The target was the chi subunit of DNA polymerase III from Gammaproteobacteria.

Target sequence: MTRIDFYLLSSKHANASERTACRLAEKAYNLRHAIYIHTGSQQRTAQMDNLLWTFRDGSFIPHQMHGQDESHNSPVIIGHQTSPDEELTTHHQLLINLDQTVPSFFSRFERVAEIVSADEQQRQAARERFRFYRERGYELETHELAG

Starting minibinder sequence: MSALIEFIEKLIEHAEEMSLKNFLKLAIRYAQKKSERAEDPVDKTILRAIYDILLELWEEYQKNPGDPDVEKKVRAEVLIALRKYRALAEELSQ

Computed backbone of the complex, before any changes:
């Protein structure tokens, strides 16, 4: 049902995961998908919002932070919700996960993109997320990116 | 195609597709952020000019928000301005 794609980054740049999330969101937006980017905190949500404005000079990706506008009409929503009661009702095509844990509402999405930085601690957390999905029988694919 | 021309073409496309209010709010912020980051002085100048005209048209829109005649007029003016700056960007890239 939900497909899980792990993106393993080789770059050690501090914002490699965030920039990868921007590129994935742009590709999905160009396919007219509705995207939710899950972060671990309000600070990281604001950082992602700011990065989407400028990550690529030619880009234009309509986006907003969760709660910024009650309508949630933007194709890309960025948030740090930890509860199913706070999830969006309309953005179920792609979840991009920048957090260290699997969000409880992941199974409502058609696809989950799990982004894994080159940091070893981050990779260990990702192995736990990979095991979580595999033990539950989700379809898993792994992609290596230079990052 | 240059990143500046690509951006202007995306603005033109979205100006035709989105509600005028949502388009102007996003496009003004995009032009501002990109102009601040731009290193090429020609790109920076064109991006700043786009920001200035979109902000002026936003102020015109806000005088009568939701009026269909105002929205039609402002949207037309947005498209004329964006096509002008696309042509300028194309000329200066040669």
């Amino acid at each position: 049902m939900t497909r899980i794609d792990f993106y393993l980054l080789s770059s050690k740049h501090a914002n490699a995961s965030e920039r990868t999330a921007c590129r994935l969101a742009e590709k999905a937006y160009n396919l007219r998908h509705a995207i939710y980017i899950h972060t671990g905190s309000q600070q990281r949500t604001a950082q992602m919002d700011n990065l989407l404005w400028t990550f690529r000079d030619g880009s234009f990706i309509p986006h907003q932070m969760h709660g910024q506008d009650e309508s949630h009409n933007s194709p890309v929503i960025i948030g740090h919700q930890t509860s199913p009661d706070e999830e969006l009702t309309t953005h179920h095509q792609l979840l991009i996960n920048l957090d260290q844990t699997v969000p409880s509402f992941f199974s409502r999405f058609e696809r989950v993109a799990e982004i894994v930085s080159a940091d070893e601690q981050q990779r260990q957390a990702a192995r736990e997320r990979f095991r979580f999905y595999r033990e539950r029988g989700y379809e898993l694919e792994t992609h290596e990116l230079a990052g | 195609m240059s990143a500046l021309i690509e951006f202007i073409e995306k603005l033109i496309e979205h100006a035709e597709e989105m509600s005028l209010k949502n388009f102007l709010k996003l496009a003004i912020r995009y032009a501002q952020k990109k102009s601040e980051r731009a290193e090429d002085p020609v790109d920076k100048t064109i991006l700043r000019a786009i920001y200035d005209i979109l902000l002026e048209l936003w102020e015109e829109y806000q005088k009568n928000p939701g009026d269909p005649d105002v929205e039609k007029k402002v949207r037309a003016e947005v498209l004329i301005a964006l096509r002008k700056y696309r042509a300028l960007a194309e000329e200066l890239s040669q």

Nothing was measured in the lab: every structure and every effect described here was computed.

## Mutant 1: positions 11 and 14

The binder received two replacements on its first helix, L to M at position 11 and H to Y at position 14. Both original residues had rested against the target's F60, and H14 had also hydrogen-bonded to the target's Y29. Engineered into the incumbent, at this point the starting design, the pair was predicted to loosen binding greatly.

Both new residues still met F60, while Y14 kept the hydrogen bond and reached the target's P62. These contacts did not explain the loss, and neither replacement could be blamed alone.

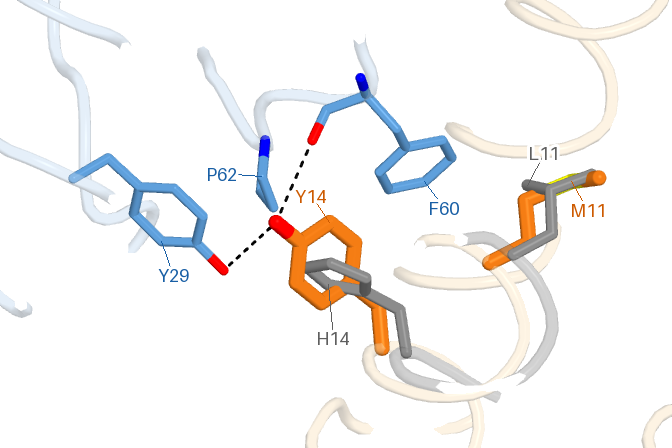
H to Y at position 14 and L to M at position 11 near target Y29, F60 and P62, with old side chains gray, new ones orange and target residues blue. Each close-up shows one of several predicted models, with close polar atoms joined by dashes; the text counts only contacts that most of the models share.

## Mutant 2: position 10

Binder K10 had lain along the target's S59 and F60, close to the like charge of its R56. With K to W at position 10, predicted binding deteriorated sharply relative to the incumbent.

The model could no longer place the binder reliably. A rigid double ring probably did not fit where a slender lysine had lain against the target's loop.

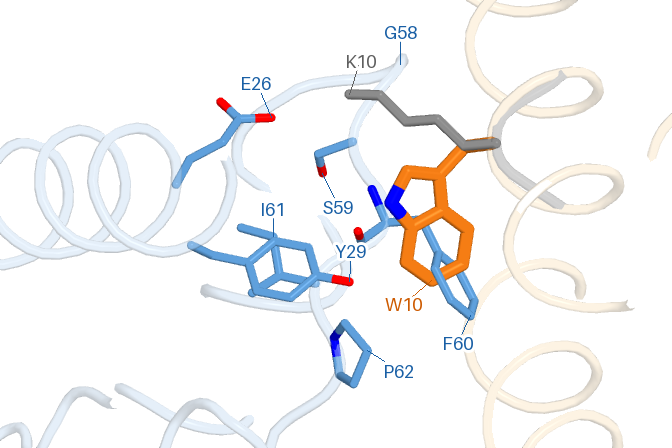
K to W at position 10, laid onto the earlier design's pose, near target Y29, S59 and F60.

## Mutant 3: position 22

Next came N to F at position 22, on the second helix, where the asparagine had made no lasting contact with the target. According to the prediction, this mutant bound about as well as the incumbent, which stayed in place.

The new ring touched the target's P62 and S74, perhaps too peripherally to matter. An added contact need not be a useful one.

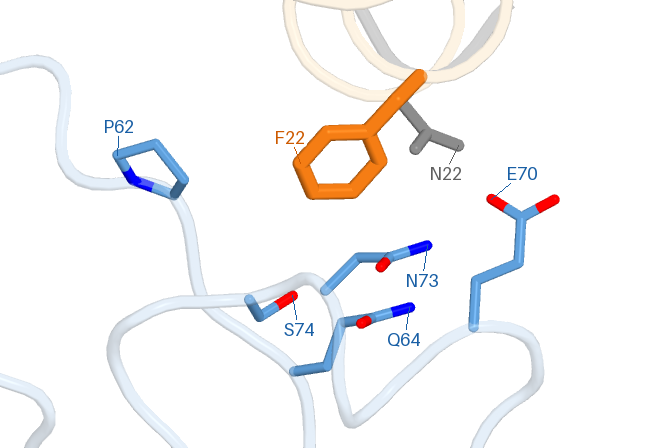
N to F at position 22, near target P62, N73 and S74.

## Mutant 4: position 34

Binder K34, on the second helix, had hydrogen-bonded to the backbone of the target's R56, D57 and S59. The bottom line on K to D at position 34 was much poorer predicted binding.

No trustworthy pose emerged. Aspartate is short and cannot donate hydrogen bonds to backbone carbonyls, and its negative charge was probably unwelcome beside the target's D57.

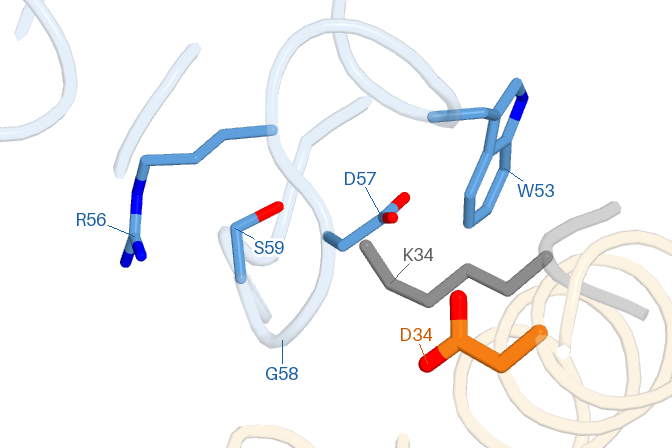
K to D at position 34, beside the target loop from R56 to S59.

## Mutant 5: position 11

This mutant carried L to K at position 11, where the leucine had sat against the target's F60. Introduced into the incumbent, the replacement greatly weakened modelled binding.

The binder's placement became uncertain. Putting a charge into a hydrophobic contact likely carried a cost, since lysine would have to shed water to occupy it.

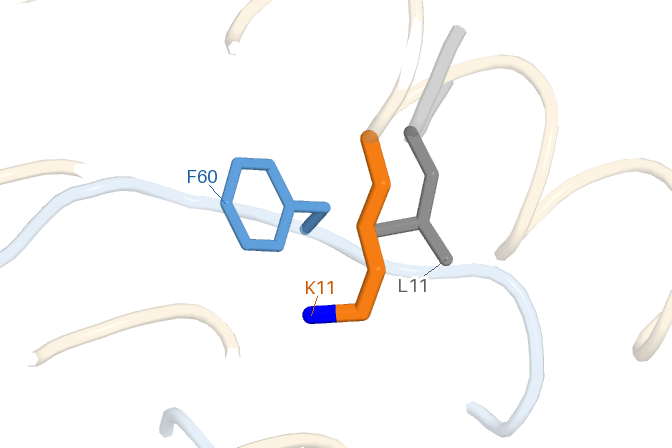
L to K at position 11, beside target F60.

## Mutant 6: positions 14 and 17

Here H to M at position 14 came with E to D at position 17. Binder H14 had touched the target's Y29 and F60, and E17 had formed a salt bridge with its R32. Relative to the incumbent, expected binding fell steeply.

The model found no convincing arrangement of the complex. Methionine lacks histidine's ring and polar nitrogens, and aspartate has less reach than glutamate, but this mutant could not separate the two effects.

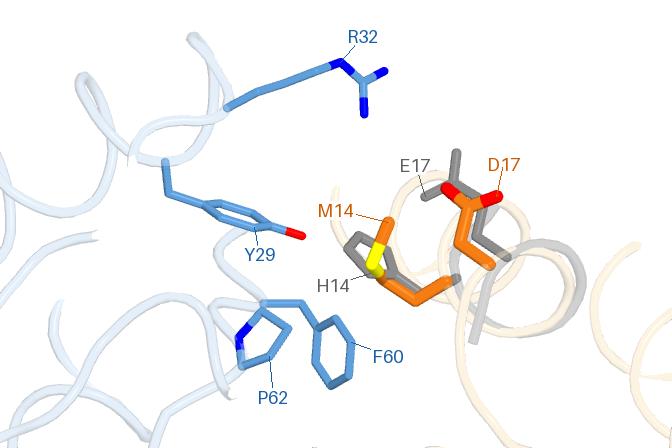
H to M at position 14 and E to D at position 17, near target Y29, R32 and F60.

## Mutant 7: position 34

The replacement was K to Y at position 34, again removing the lysine that bonded to the backbone of the target's R56, D57 and S59. The mutant was predicted to bind much like the incumbent and was not kept.

Y34 hydrogen-bonded to the backbone of R56 and S59, made a further bond to S59, and leaned against D57. Set beside the aspartate result, this suggested that the site needed a long hydrogen-bond donor more than a positive charge.

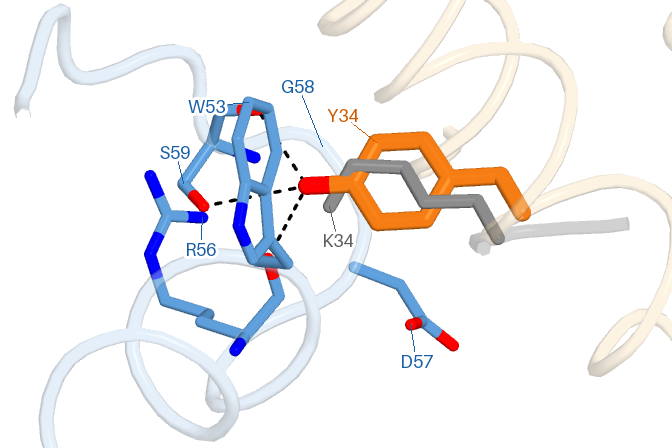
K to Y at position 34, with target R56, D57 and S59.

## Mutant 8: positions 11 and 37

This mutant combined L to F at position 11 with R to E at position 37, on the second helix. The leucine had contacted the target's F60 and the arginine its T54. The computed verdict was far poorer binding than the incumbent's.

Both contacts survived, leaving the cause unclear. Phenylalanine may have fitted less well against F60, or glutamate may have been repelled by the target's nearby D57.

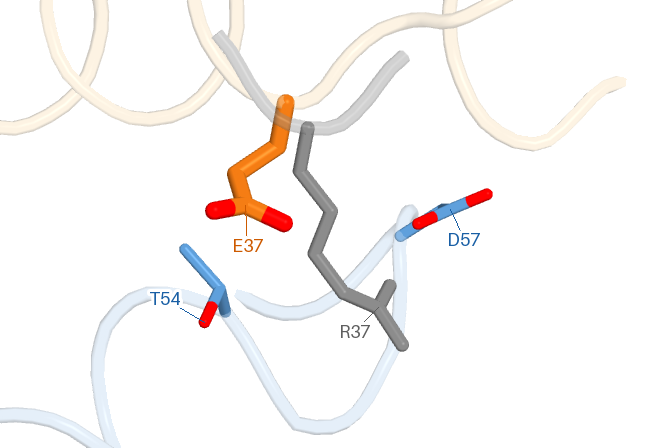
R to E at position 37, near target T54 and D57.

## Mutant 9: positions 14 and 30

H to I at position 14 was paired with Y to F at position 30, on the second helix. Binder H14 had hydrogen-bonded to the target's Y29 and touched F60. Binder Y30 had bonded to the backbone of the target's L52 and I61 while nestling among W53, F60, I61 and H63. Built into the incumbent, these replacements loosened predicted binding.

The nonpolar contacts remained, but both positions lost their hydrogen bonds. Either loss could have been responsible, although every mutant so far that altered H14 had fared worse.

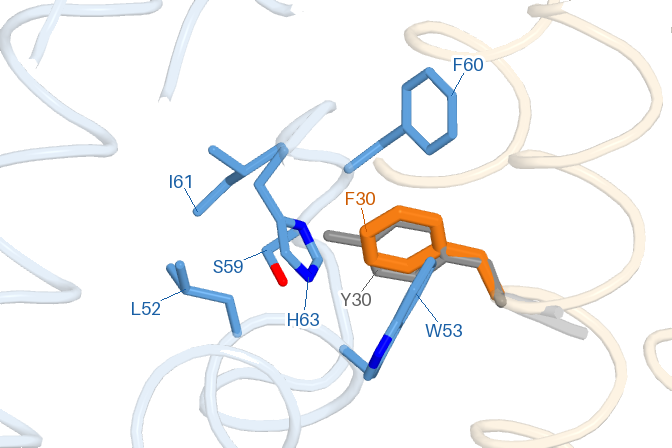
Y to F at position 30, among target L52, W53, F60, I61 and H63.

## Mutant 10: positions 13 and 17

Binder E13 and E17, both on the first helix, had formed salt bridges with the target's R32. With E to G at position 13 and E to K at position 17, modelled binding persisted essentially unchanged, and the incumbent stood.

G13 made no consistent contact, and K17 put a positive charge near R32. The salt bridges apparently contributed little, as is common for charge pairs exposed to water.

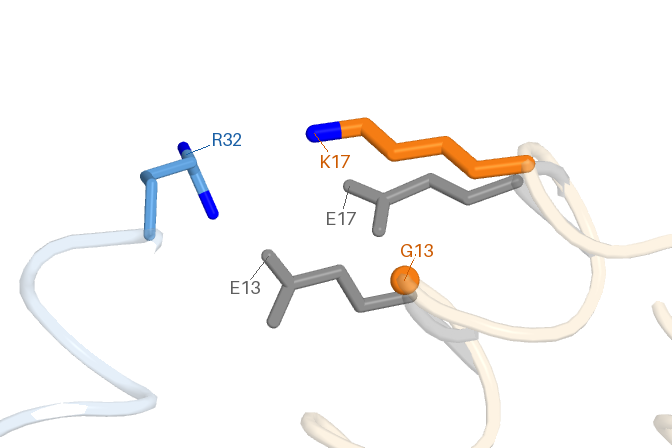
E to K at position 17 and E to G at position 13, near target R32.

## Mutant 11: positions 3 and 22

A to G at position 3 was made together with N to F at position 22. Binder A3, early in the first helix, had touched the target's D57, whereas N22 had no regular partner. According to the prediction, this mutant bound better than the incumbent, and both replacements were carried forward.

G3 only grazed the target's D57 and G58, F22 held no persistent contact, and binder K34 gained a hydrogen bond to the target's S59. Since F22 alone had been neutral, the glycine was implicated, by itself or in combination. Removing a methyl group may have let the target's loop settle better around K34.

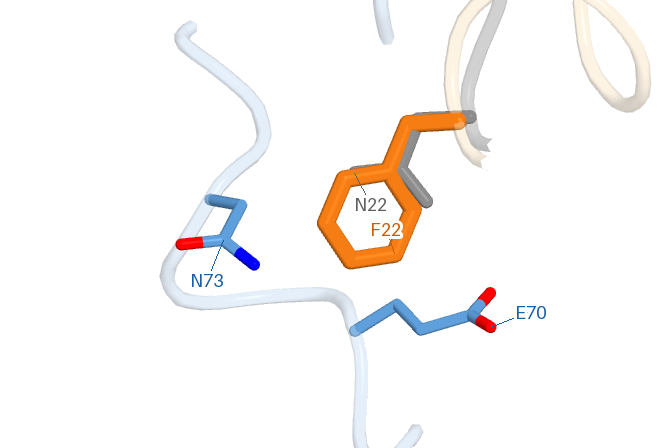
N to F at position 22, near target E70 and N73.

## Mutant 12: position 37

In the new incumbent, binder R37 touched the target's T54 and hydrogen-bonded to it. For R to A at position 37, the bottom line was improved predicted binding, and this mutant became the incumbent.

A37 kept the contact without the hydrogen bond. A small, uncharged, helix-favoring residue may have met T54 without the cost of immobilizing a long side chain.

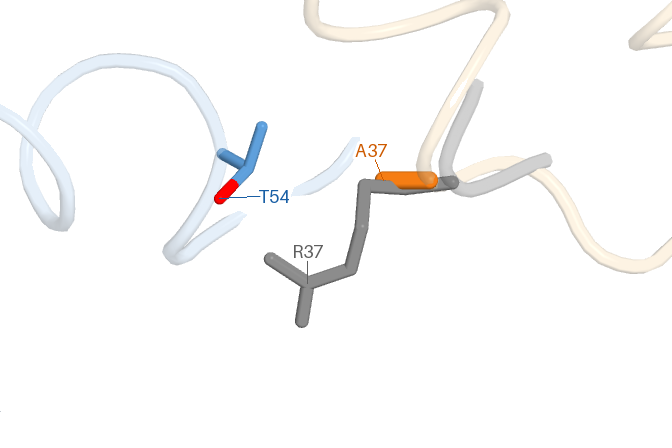
R to A at position 37, beside target T54.

## Mutant 13: position 10

Binder K10 now formed a salt bridge with the target's E26, besides touching F60 and lying near R56. Placed in the incumbent, K to N at position 10 was predicted to preserve binding, and it was not adopted.

N10 stayed against F60 and hydrogen-bonded to the backbone of the target's G58, while binder F7 lost touch with F60. Given the tryptophan result, modest bulk seemed more important here than charge.

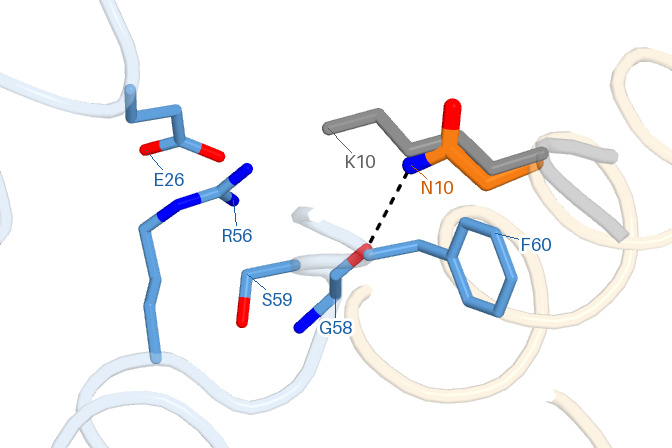
K to N at position 10, near target E26, R56, G58 and F60.

## Mutant 14: position 30

Binder Y30 still bonded to the backbone of the target's L52 and I61 and contacted W53, F60, I61 and H63. After Y to A at position 30, computed binding improved, and the mutant took over as incumbent.

A30 touched only W53 and F60, but other contacts shifted. Binder H14 reached the target's P62, F22 reached N73, and L26 traded F60 for Q64. Removing the ring plausibly let the helices seat more comfortably. The tyrosine's hydrogen bonds were dispensable here, which cast more suspicion on the H14 replacement in mutant 9.

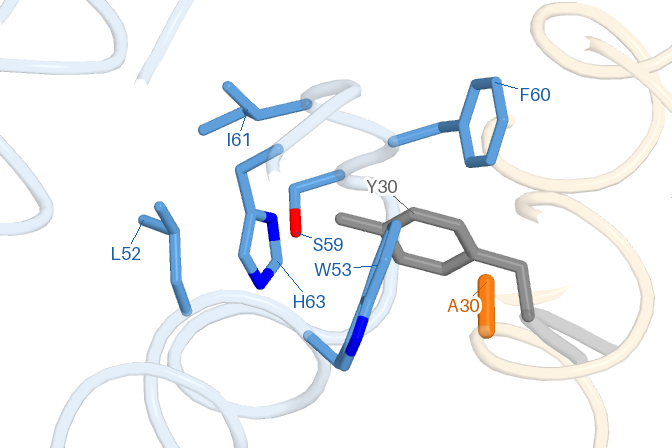
Y to A at position 30, among target L52, W53, F60, I61 and H63.

## Mutant 15: position 7

Binder F7, on the first helix, had rested on the target's G58 and F60. The prediction had the mutant with F to L at position 7 binding no differently from the incumbent, so F7 stayed.

L7 kept G58 but lost F60. On the binder's second helix, K34 gained contact with the target's W53 and K33 no longer leaned on N50. A smaller hydrophobic residue seemed sufficient.

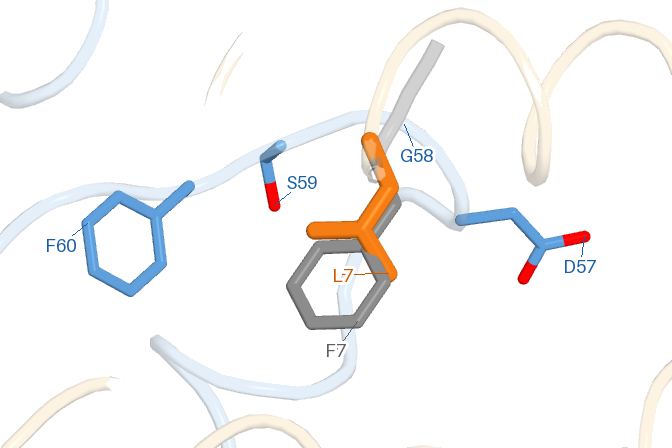
F to L at position 7, near target G58 and F60.

## Mutant 16: position 17

By now binder E17 only brushed the target's R32. The upshot of E to D at position 17 was that predicted binding was unaffected, and the incumbent was retained.

D17 had no stable contact with the target. This tolerance suggested that the methionine at position 14 had caused the loss in mutant 6, though the surrounding design had since changed.

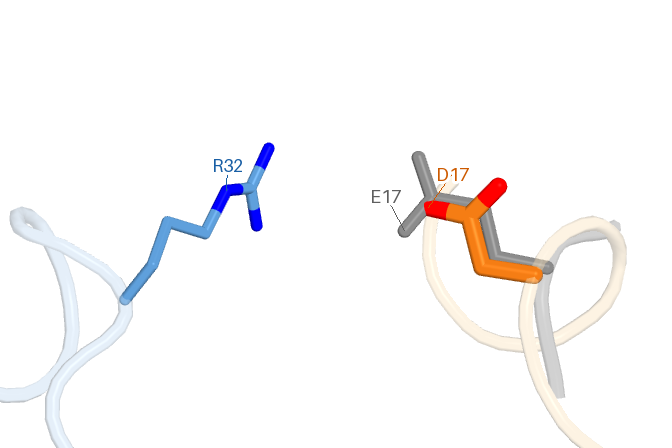
E to D at position 17, near target R32.

## The final design

The best design overall was mutant 14, which carried G3, F22, A30 and A37. It had a confidently modelled interface and was predicted to bind far better than the start.

Final sequence: MSGLIEFIEKLIEHAEEMSLKFFLKLAIRAAQKKSEAAEDPVDKTILRAIYDILLELWEEYQKNPGDPDVEKKVRAEVLIALRKYRALAEELSQ

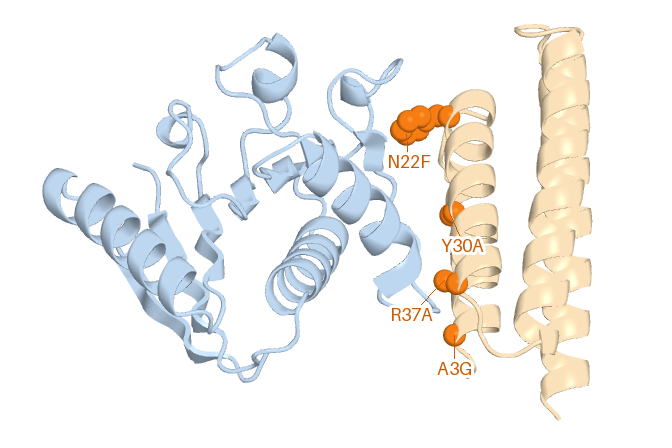
The final complex, with the target pale blue, the binder pale orange and side chains that differ from the start as orange spheres.

## What this target wants

The predictions favored a binder built around the target's F60, W53 and the loop from R56 to S59. Beside F60, they favored leucine at binder position 11, histidine at 14 bonding to the target's Y29, a hydrophobic residue at 7 and a modestly sized polar one at 10. Position 34 needed a long donor, lysine or tyrosine, to reach the loop's backbone.

Binder L26, R29 and K33 covered the target's W53, and E6, K21, K25 and R29 paired with its R56, E70, D69 and D49, respectively, though none of these binder residues was varied. Small side chains were favored at positions 30 and 37, as was glycine at 3 when accompanied by F22. The salt bridges to the target's R32 appeared optional.

The predictions argued against tryptophan at position 10, lysine at 11 and aspartate at 34. They also counseled caution over any replacement of L11 or H14, although most of those were tested only in pairs.